How does an antibody hold a surface where charged side chains sit right beside greasy ones? This site, on the beta subunit of a C-deglycosylation enzyme from Micrococcales, mixes acidic loops, hydrophobic patches and exposed strands, and any polar group buried against it needs a partner to replace the water it loses.

The target, possibly one domain of the subunit: MLASQIIEPGTLVATNDRVSVSVRMPWYRSLPLSSLTGIALSIDGVDVPRESITWKTTDGGSYLLDELAPRHDKWWFVLDSARIEGDLPDLPHGTEYEVHVHIGLHIPYLPVGEGFITIEEQDKKTMEMQMAL

The starting antibody Fv: VH: DVQLQESGPSLVKPSQTLSLTCSVTGDSKNSIRRSWIRKFPGNRLEYMGYVTLRGNTYYNPSLKSRISITRDTSKNQYYLDLNSVTTEDTATYYCANGGLDYWGQGTLVTVSA VL: DIVLTQSPATLSVTPGNSVSLSCRASQSVHFTLHWYQQKSHESPRLLIKYSSTLESGIPSRFSGSGSGTDFTLSINSVETEDFGMYFCQQSDSYPYTFGGGTKLEIK

The two are predicted to dock like this:
């Protein structure tokens, strides 16, 4: 599985009291955003509030987690990164943080009962906070 | 390994301020949040609040008018002040990291005349 | 505040048997539900983070499951060192809240 390759190293950024990191698809095929069933992000064990998390696509789209379920028209491609971003103030630059990402996915072409096969994957990486871009 | 140690008085009189210190050792990097939690007789746990690296705070609304959490980064210490205590504030007090993954040993504080 | 209700309050078990402990939330906490063990005269010890992720150094006989409002901690083949209190805790929103605990005791 690709779980240990979800978090892209060197992509941790904090600016304007928000933290963000880039993530890669933990599945071997691209999936629509409606496949995302859950996302958690934590920094040194401290959770980013779920209601503040936005999912950002390479084409400039930005979605709150509760906006993802109907997005059959937008995709997370295996060759592209997405950014997850949310509220967590007071993260100084120049030090390392442990980043933990938990992602749940429906696999829409693998039905089971009244739903779909679901996977949950997670990744942890220690990395330095980068300068704001 | 990170170790947290609570210190302060074990007995406080009603209407006084309860003041505790959390000392941290073995941590080459300060935690981004330091939390205080208390456990009442009868095993009820209550999250009290946290302080950040810059000194910003969150306080449980149940305590907001009475609680103060501060830090001294040069000493690697964190402080809890709880004003106007009553016997209902009798509890074991813990300091912990923001993710509640590392806890101190706890210190029992009794509020009694 | 999100209320976490644990059941049963007390669970008596003979070592070697398996048990399950329940935690129910008053509203969805998604998967941000964590489990702690607290033995007499000790501080809480994190066992499981995010419903099902076993913390480093925790024996594999512990496992967790659930999402939304219903969560379970399972202990397969209970050992004598497992007796004590177990708490669930949510981090979906502040203030963080804890369940009332389940006491695991020898039968």
């Amino acid at each position: 599985m690709l779980a240990s390759q979800i978090i892209e190293p060197g992509t941790l950024v904090a600016t304007n009291d928000r933290v963000s990191v880039s993530v890669r698809m933990p599945w071997y095929r691209s999936l629509p955003l409606s496949s995302l069933t859950g996302i958690a992000l934590s920094i040194d064990g401290v959770d980013v509030p779920r209601e503040s998390i936005t999912w950002k696509t390479t084409d400039g789209g930005s979605y709150l987690l509760d906006e993802l379920a109907p997005r059959h028209d937008k995709w997370w491609f295996v060759l592209d990164s997405a950014r997850i971003e949310g509220d967590l103030p007071d993260l100084p630059h120049g030090t390392e943080y442990e980043v933990h990402v938990h992602i749940g996915l429906h696999i829409p072409y693998l039905p089971v009962g009244e739903g779909f096969i679901t996977i949950e994957e997670q990744d942890k990486k220690t990395m330095e906070m980068q300068m704001a871009l | 390994d990170v170790q947290l140690q609570e210190s302060g008085p074990s007995l406080v009189k009603p209407s006084q301020t309860l003041s505790l210190t959390c000392s941290v050792t073995g941590d080459s990097k300060n935690s981004i949040r330091r939390s205080w939690i208390r456990k009442f007789p009868g095993n009820r746990l209550e999250y009290m609040g946290y302080v950040t690296l810059r000194g910003n705070t969150y306080y449980n609304p149940s305590l907001k008018s009475r609680i103060s959490i501060t830090r001294d980064t040069s000493k690697n210490q964190y402080y809890l002040d709880l004003n106007s205590v009553t016997t209902e504030d009798t509890a074991t007090y813990y300091c912990a990291n923001g993710g509640l993954d590392y806890w101190g040993q706890g210190t029992l504080v009794t509020v009694s005349a | 505040d999100i209320v976490l209700t644990q059941s049963p309050a007390t669970l008596s078990v003979t070592p070697g048997n398996s048990v399950s402990l329940s935690c129910r939330a008053s509203q969805s906490v998604h998967f941000t539900l964590h489990w702690y063990q607290q033995k007499s005269h000790e501080s809480p010890r994190l066992l499981i983070k995010y419903s099902s992720t076993l913390e480093s150094g925790i024996p594999s006989r512990f496992s967790g499951s659930g999402s939304g409002t219903d969560f379970t901690l399972s202990i397969n083949s209970v050992e004598t060192e497992d007796f004590g209190m177990y708490f669930c805790q949510q981090s979906d929103s502040y203030p963080y809240t804890f369940g009332g605990g389940t006491k695991l005791e020898i039968k």

Nothing here is measured in a lab: every structure and every effect on binding is a computed prediction. Numbering runs sequentially along each chain. Each candidate is compared with the baseline, the best design so far.

Q: Heavy-chain Arg54 lies against the target's Asp90 and forms a salt bridge with it. Does R54E compromise binding?

A: Yes, predicted binding is badly compromised, and the starting design remains the baseline. No reliable pose emerges. The likely reason is repulsion between the new carboxylate and Asp90.

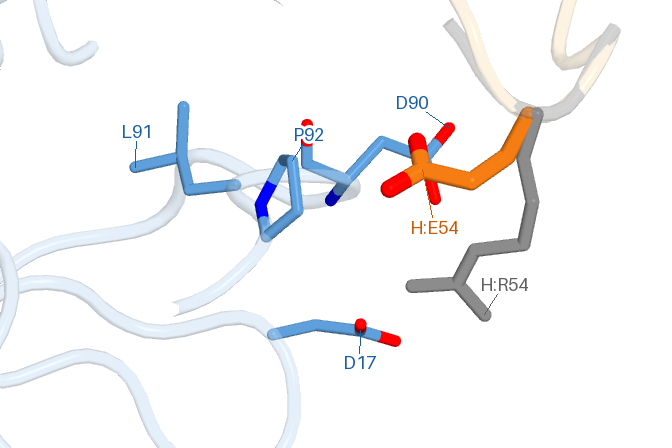
Heavy-chain R54E overlaid on the earlier pose near target Asp90 and Pro92, with the old side chain gray, the new one orange and target residues blue. Throughout, dashed lines are the polar contacts of just the one model drawn; the text follows the consensus of the predictions, so the two can differ.

Q: Light-chain Ser91 hydrogen-bonds to the target's Asp47. Does binding rise after S91D?

A: No, it is predicted to fall steeply, and the replacement is dropped. The model cannot place the antibody with confidence. Serine can donate a hydrogen bond to Asp47, whereas aspartate probably repels it.

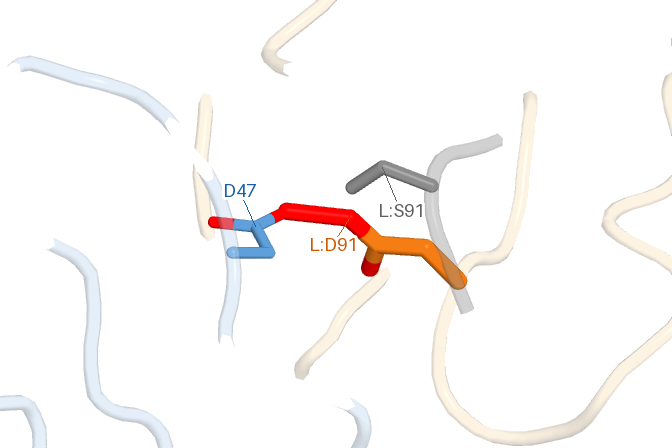
Light-chain S91D beside target Asp47.

Q: Light-chain Phe31 rests on the target's Gly38, Ile39, Ala40 and His102, while Ser91 bonds to Asp47. Would light-chain F31Y with S91F be an upgrade?

A: No, a large predicted downgrade, so neither is kept. The pose is uncertain. Tyrosine adds a hydroxyl to a snug contact and phenylalanine puts bulk where a hydrogen bond was; either could be responsible.

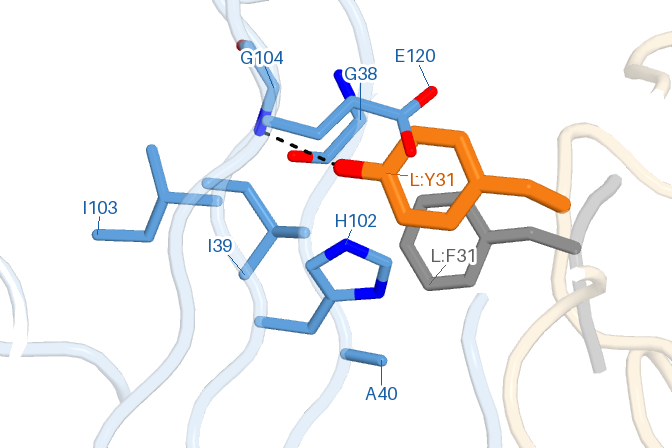
Light-chain F31Y among target Gly38, Ile39, Ala40 and His102.

Q: Light-chain Thr53 packs against and hydrogen-bonds to the target's Gln122, and light-chain Asp92 grazes its Arg50 and Glu51. True or false: T53H with D92Q makes a weaker binder.

A: False; predicted binding barely shifts, and the baseline stands. His53 keeps the Gln122 contacts and reaches the target's His100, Gln92 stays marginal, and heavy-chain Ile32 loses touch with the target's Ile43. The small gain and loss may cancel.

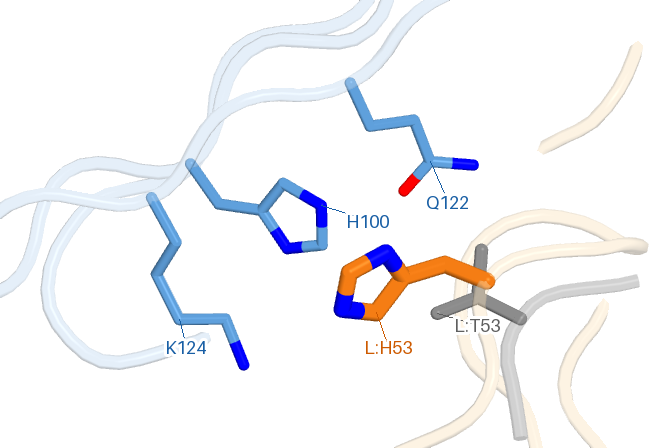
Light-chain T53H near target His100 and Gln122.

Q: Light-chain Thr32 only brushes the target's Asp47, as light-chain Asp92 does Arg50 and Glu51. Do T32V and D92T together compromise binding?

A: They don't; they strengthen it in the prediction, and both enter the baseline. Thr92 makes a backbone-to-backbone hydrogen bond with Arg50, while Val32 just skims the target's Ala40 and Asp47. Light-chain His30, Phe31 and Ser91 gain packing on the target's Gly38, Ile103 and Asp47 respectively, though Thr53 stops packing on Gln122. The light-chain loops may be seating better, but neither replacement can claim the credit alone.

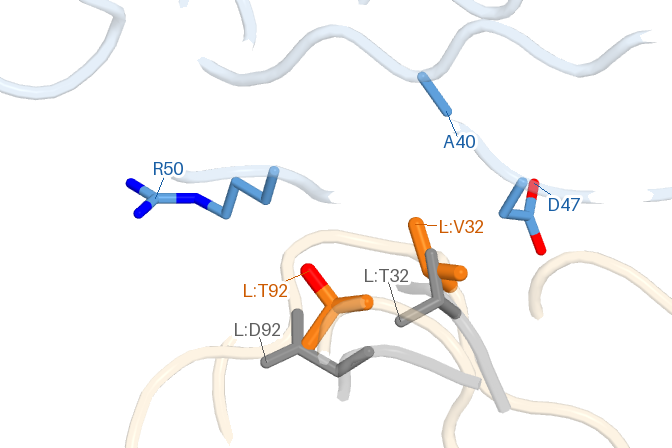
Light-chain D92T and T32V with target Ala40, Asp47 and Arg50.

Q: Heavy-chain Arg54 pairs with the target's Asp90, and heavy-chain Gly99 grazes its Gly45 and Val46. Light-chain Tyr50 hydrogen-bonds to target Ser42 and Asp47 and packs on Asp47 and His100. Does binding rise after heavy-chain R54Y and G99K with light-chain Y50A?

A: No, computed binding falls sharply, and all are discarded. With no trustworthy pose, lost polar contacts and crowding at position 99 are both plausible causes.

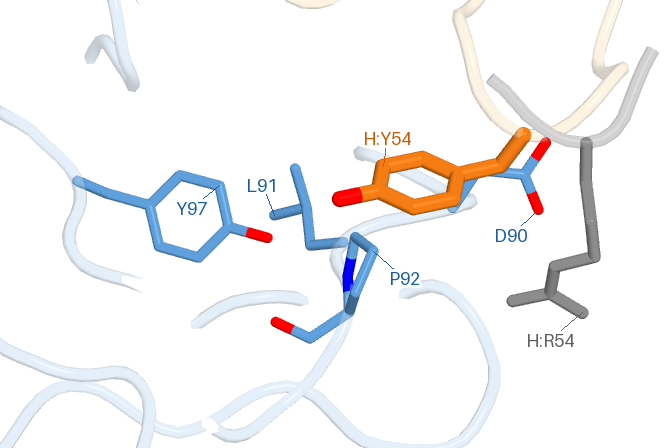
Heavy-chain R54Y overlaid on the earlier pose near target Asp90, Leu91 and Pro92.

Q: Heavy-chain Gly98 makes only glancing contact with the target's Val46. Suppose it is replaced, G98E. Is that an upgrade?

A: No, the model sees a severe downgrade, and glycine stays. No convincing complex forms. Glutamate may not fit, may strain a loop that needs glycine's flexibility, or may be repelled by the target's nearby Asp47.

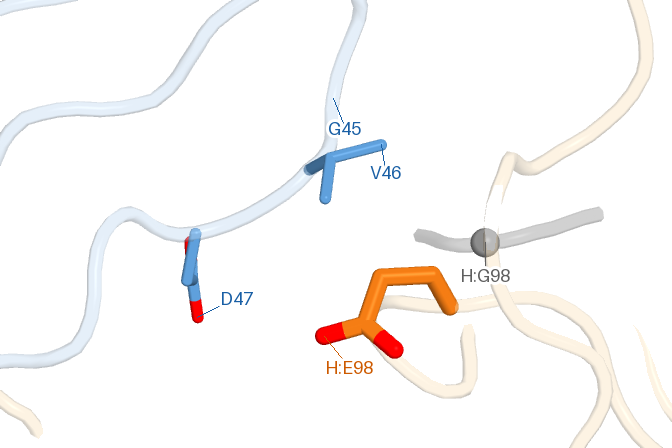
Heavy-chain G98E near target Gly45, Val46 and Asp47.

Q: Heavy-chain Ile32 nestles among the target's Ile43, Val46, Leu91 and Tyr97, and heavy-chain Gly99 skims Gly45 and Val46. Light-chain Thr92 bonds to the backbone of target Arg50. True or false: heavy-chain I32H and G99M with light-chain T92D weaken binding.

A: True, predicted binding is much weaker, and the baseline holds. The pose is unresolved. Polar histidine in a greasy cluster is one suspect, but the added bulk at 99 and the restored aspartate at 92 could also matter.

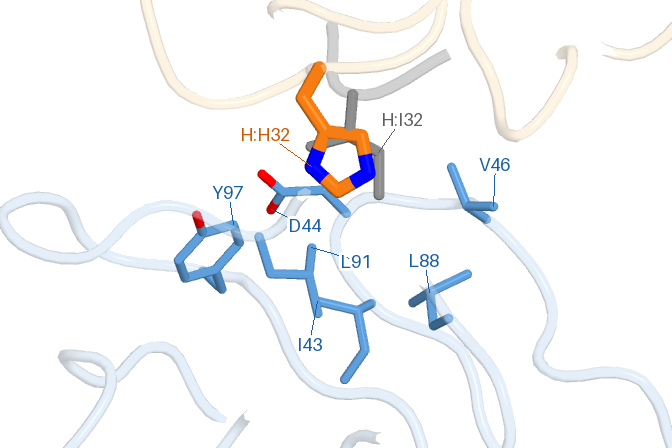
Heavy-chain I32H amid target Ile43, Val46, Leu91 and Tyr97.

Q: Heavy-chain Thr52 hydrogen-bonds to the target's Asp90. Light-chain Tyr50 engages target Ser42, Asp47 and His100, and light-chain Tyr96 lightly touches Val46 and Asp47. Is binding compromised by heavy-chain T52E with light-chain Y50I and Y96P?

A: Yes, heavily so in the model, and none is retained. No dependable pose is found. An acid beside Asp90, a side chain unable to hydrogen-bond at 50 and a loop-stiffening proline could each contribute.

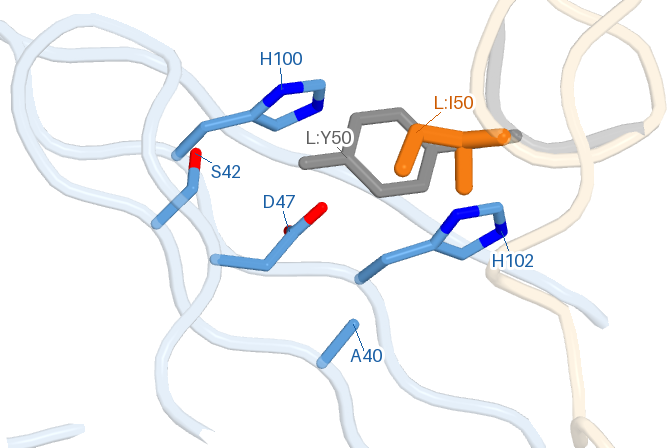
Light-chain Y50I overlaid on the earlier pose near target Ser42, Asp47 and His100.

Q: Heavy-chain Lys29 forms a salt bridge with the target's Asp44. Light-chain Phe31 now covers target Gly38, Ile39, Ala40, His102, Ile103, Gly104 and Glu120. Does binding rise with heavy-chain K29M and light-chain F31L?

A: No, it is expected to fall a long way, so both are set aside. The model settles on no clear pose. Methionine lacks the charge and leucine the flat ring, and their effects cannot be separated.

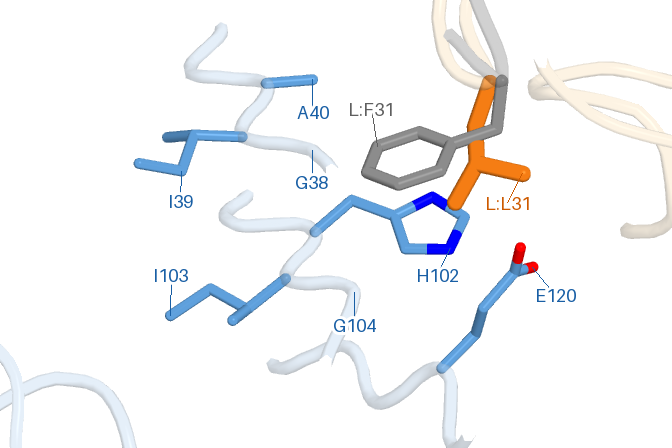
Light-chain F31L overlaid on the earlier pose near target Gly38, Ile39, Ala40 and His102.

Q: Suppose light-chain Phe31, spread over that same patch, is the only residue changed. Would F31T be an upgrade?

A: No, it is a big predicted downgrade, and phenylalanine stays. Thr31 reaches only His102. Light-chain His30 also loses the target's Gly38, although Tyr50 picks up Ala40. Threonine seems too small to cover the strands, and the earlier tyrosine candidate cautions that an aromatic ring may not be sufficient.

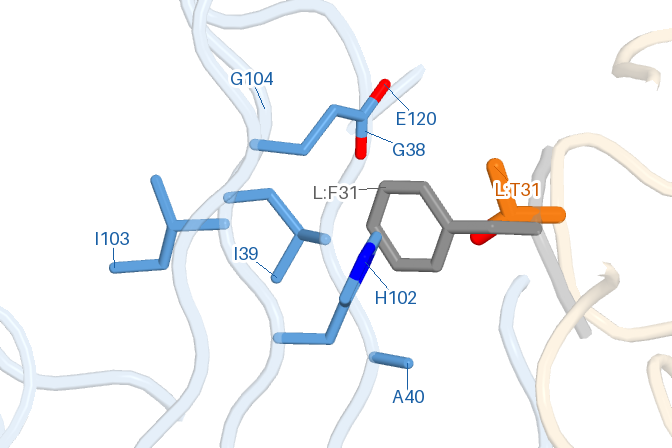
Light-chain F31T facing target Gly38, Ile39, Ala40 and His102.

Q: Light-chain Tyr50 hydrogen-bonds to the target's Ser42 and Asp47 and leans on His100. True or false: Y50K makes a weaker binder.

A: False; modelled binding hardly moves, and the baseline keeps tyrosine. Lys50 preserves the Ser42 bond and His100 packing and forms a salt bridge with Asp47. Heavy-chain Leu53 gains a backbone hydrogen bond to target Asp90, while light-chain Phe31 loses Ile39. Reach and a hydrogen-bond donor, which the earlier alanine and isoleucine lack, apparently count for more here than the ring.

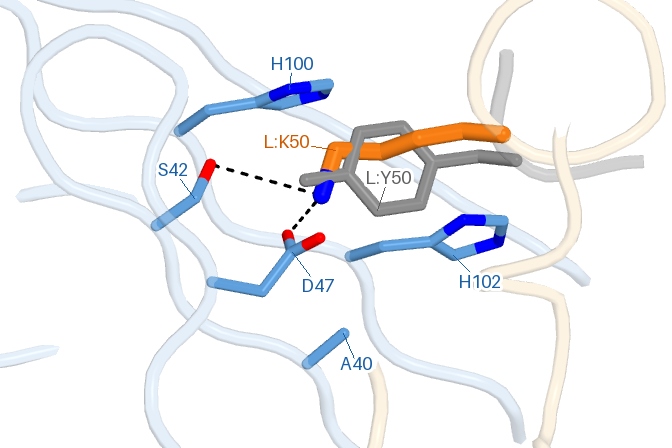
Light-chain Y50K with target Ser42, Asp47 and His100.

Q: Light-chain His30 packs on the target's Gly38 and Arg50 and hydrogen-bonds to Arg50 and the Thr37 backbone. Does H30E compromise binding?

A: It doesn't; predicted binding strengthens, and Glu30 joins the baseline. It keeps the packing, forms a salt bridge with Arg50 and bonds to the backbone of Ile39 instead of Thr37. Heavy-chain Arg33 also picks up the target's Leu88. This acid probably helps because it faces a positive charge.

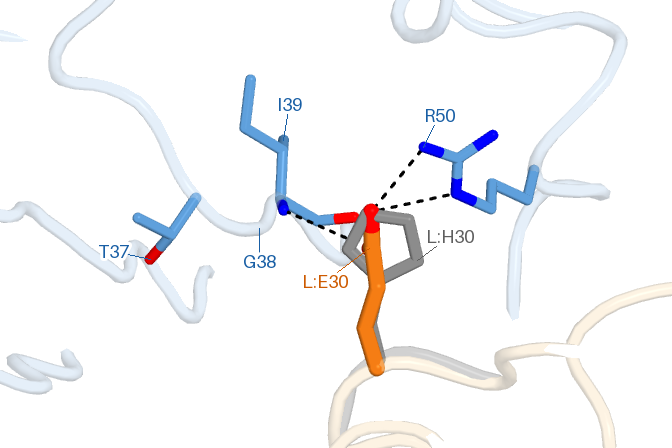
Light-chain H30E with target Thr37, Gly38, Ile39 and Arg50.

Q: Heavy-chain Arg54 holds the target's Asp90 through packing, a salt bridge and a backbone hydrogen bond. Light-chain Ser52 has no stable contact, and light-chain Thr53 bonds to target Gln122. Does binding rise after heavy-chain R54K with light-chain S52K and T53N?

A: Yes, it is predicted to rise, and all three are carried forward. Lys52 forms a salt bridge with the target's Glu120, and Asn53 keeps the Gln122 bond. Lys54 only packs on Asp90, as heavy-chain Asn56 now does too, and heavy-chain Arg33 lets go of Leu88. The new bridge may explain the gain, though it is not tested alone. The old bridge at 54 appears dispensable in this combination.

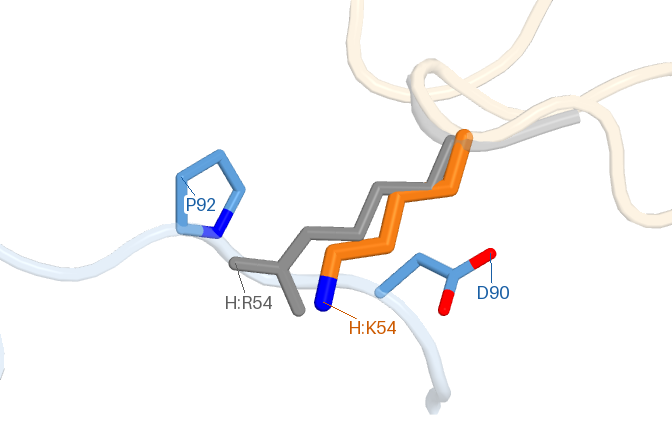
Heavy-chain R54K beside target Asp90 and Pro92.

That candidate is the best overall, with a confidently modelled interface and far better predicted binding than the start. It carries heavy-chain R54K and light-chain H30E, T32V, S52K, T53N and D92T.

The final sequence: VH: DVQLQESGPSLVKPSQTLSLTCSVTGDSKNSIRRSWIRKFPGNRLEYMGYVTLKGNTYYNPSLKSRISITRDTSKNQYYLDLNSVTTEDTATYYCANGGLDYWGQGTLVTVSA VL: DIVLTQSPATLSVTPGNSVSLSCRASQSVEFVLHWYQQKSHESPRLLIKYSKNLESGIPSRFSGSGSGTDFTLSINSVETEDFGMYFCQQSTSYPYTFGGGTKLEIK

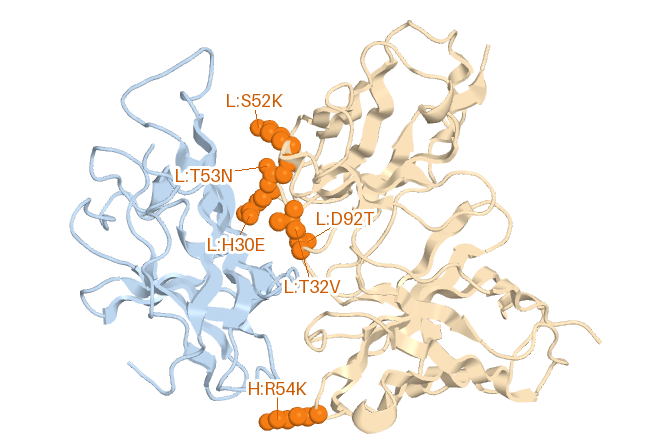
The whole final complex, with the target pale blue, the antibody pale orange and side chains that differ from the start as orange spheres.

So what does this target want? The predictions favor hydrophobic cover in two places: light-chain Phe31 across the strands around the target's Ala40 and His102, and, on less direct evidence, heavy-chain Ile32 against its Ile43, Val46 and Leu91.

Around these, they favor matched polar partners. The target's Asp47 takes light-chain Ser91 and a long donor, tyrosine or lysine, at light-chain 50. Its Asp90 takes heavy-chain Thr52 and Asn56, with arginine or lysine at 54. Heavy-chain Lys29 meets Asp44, light-chain Lys52 meets Glu120, and a polar side chain at light-chain 53 meets Gln122. The target's Arg50 welcomes an acid at light-chain 30 and a backbone bond from light-chain Thr92.

The predictions argue against acids facing Asp47 or Asp90, against shrinking light-chain Phe31 and, more tentatively, against putting large side chains in place of heavy-chain Gly98 and Gly99.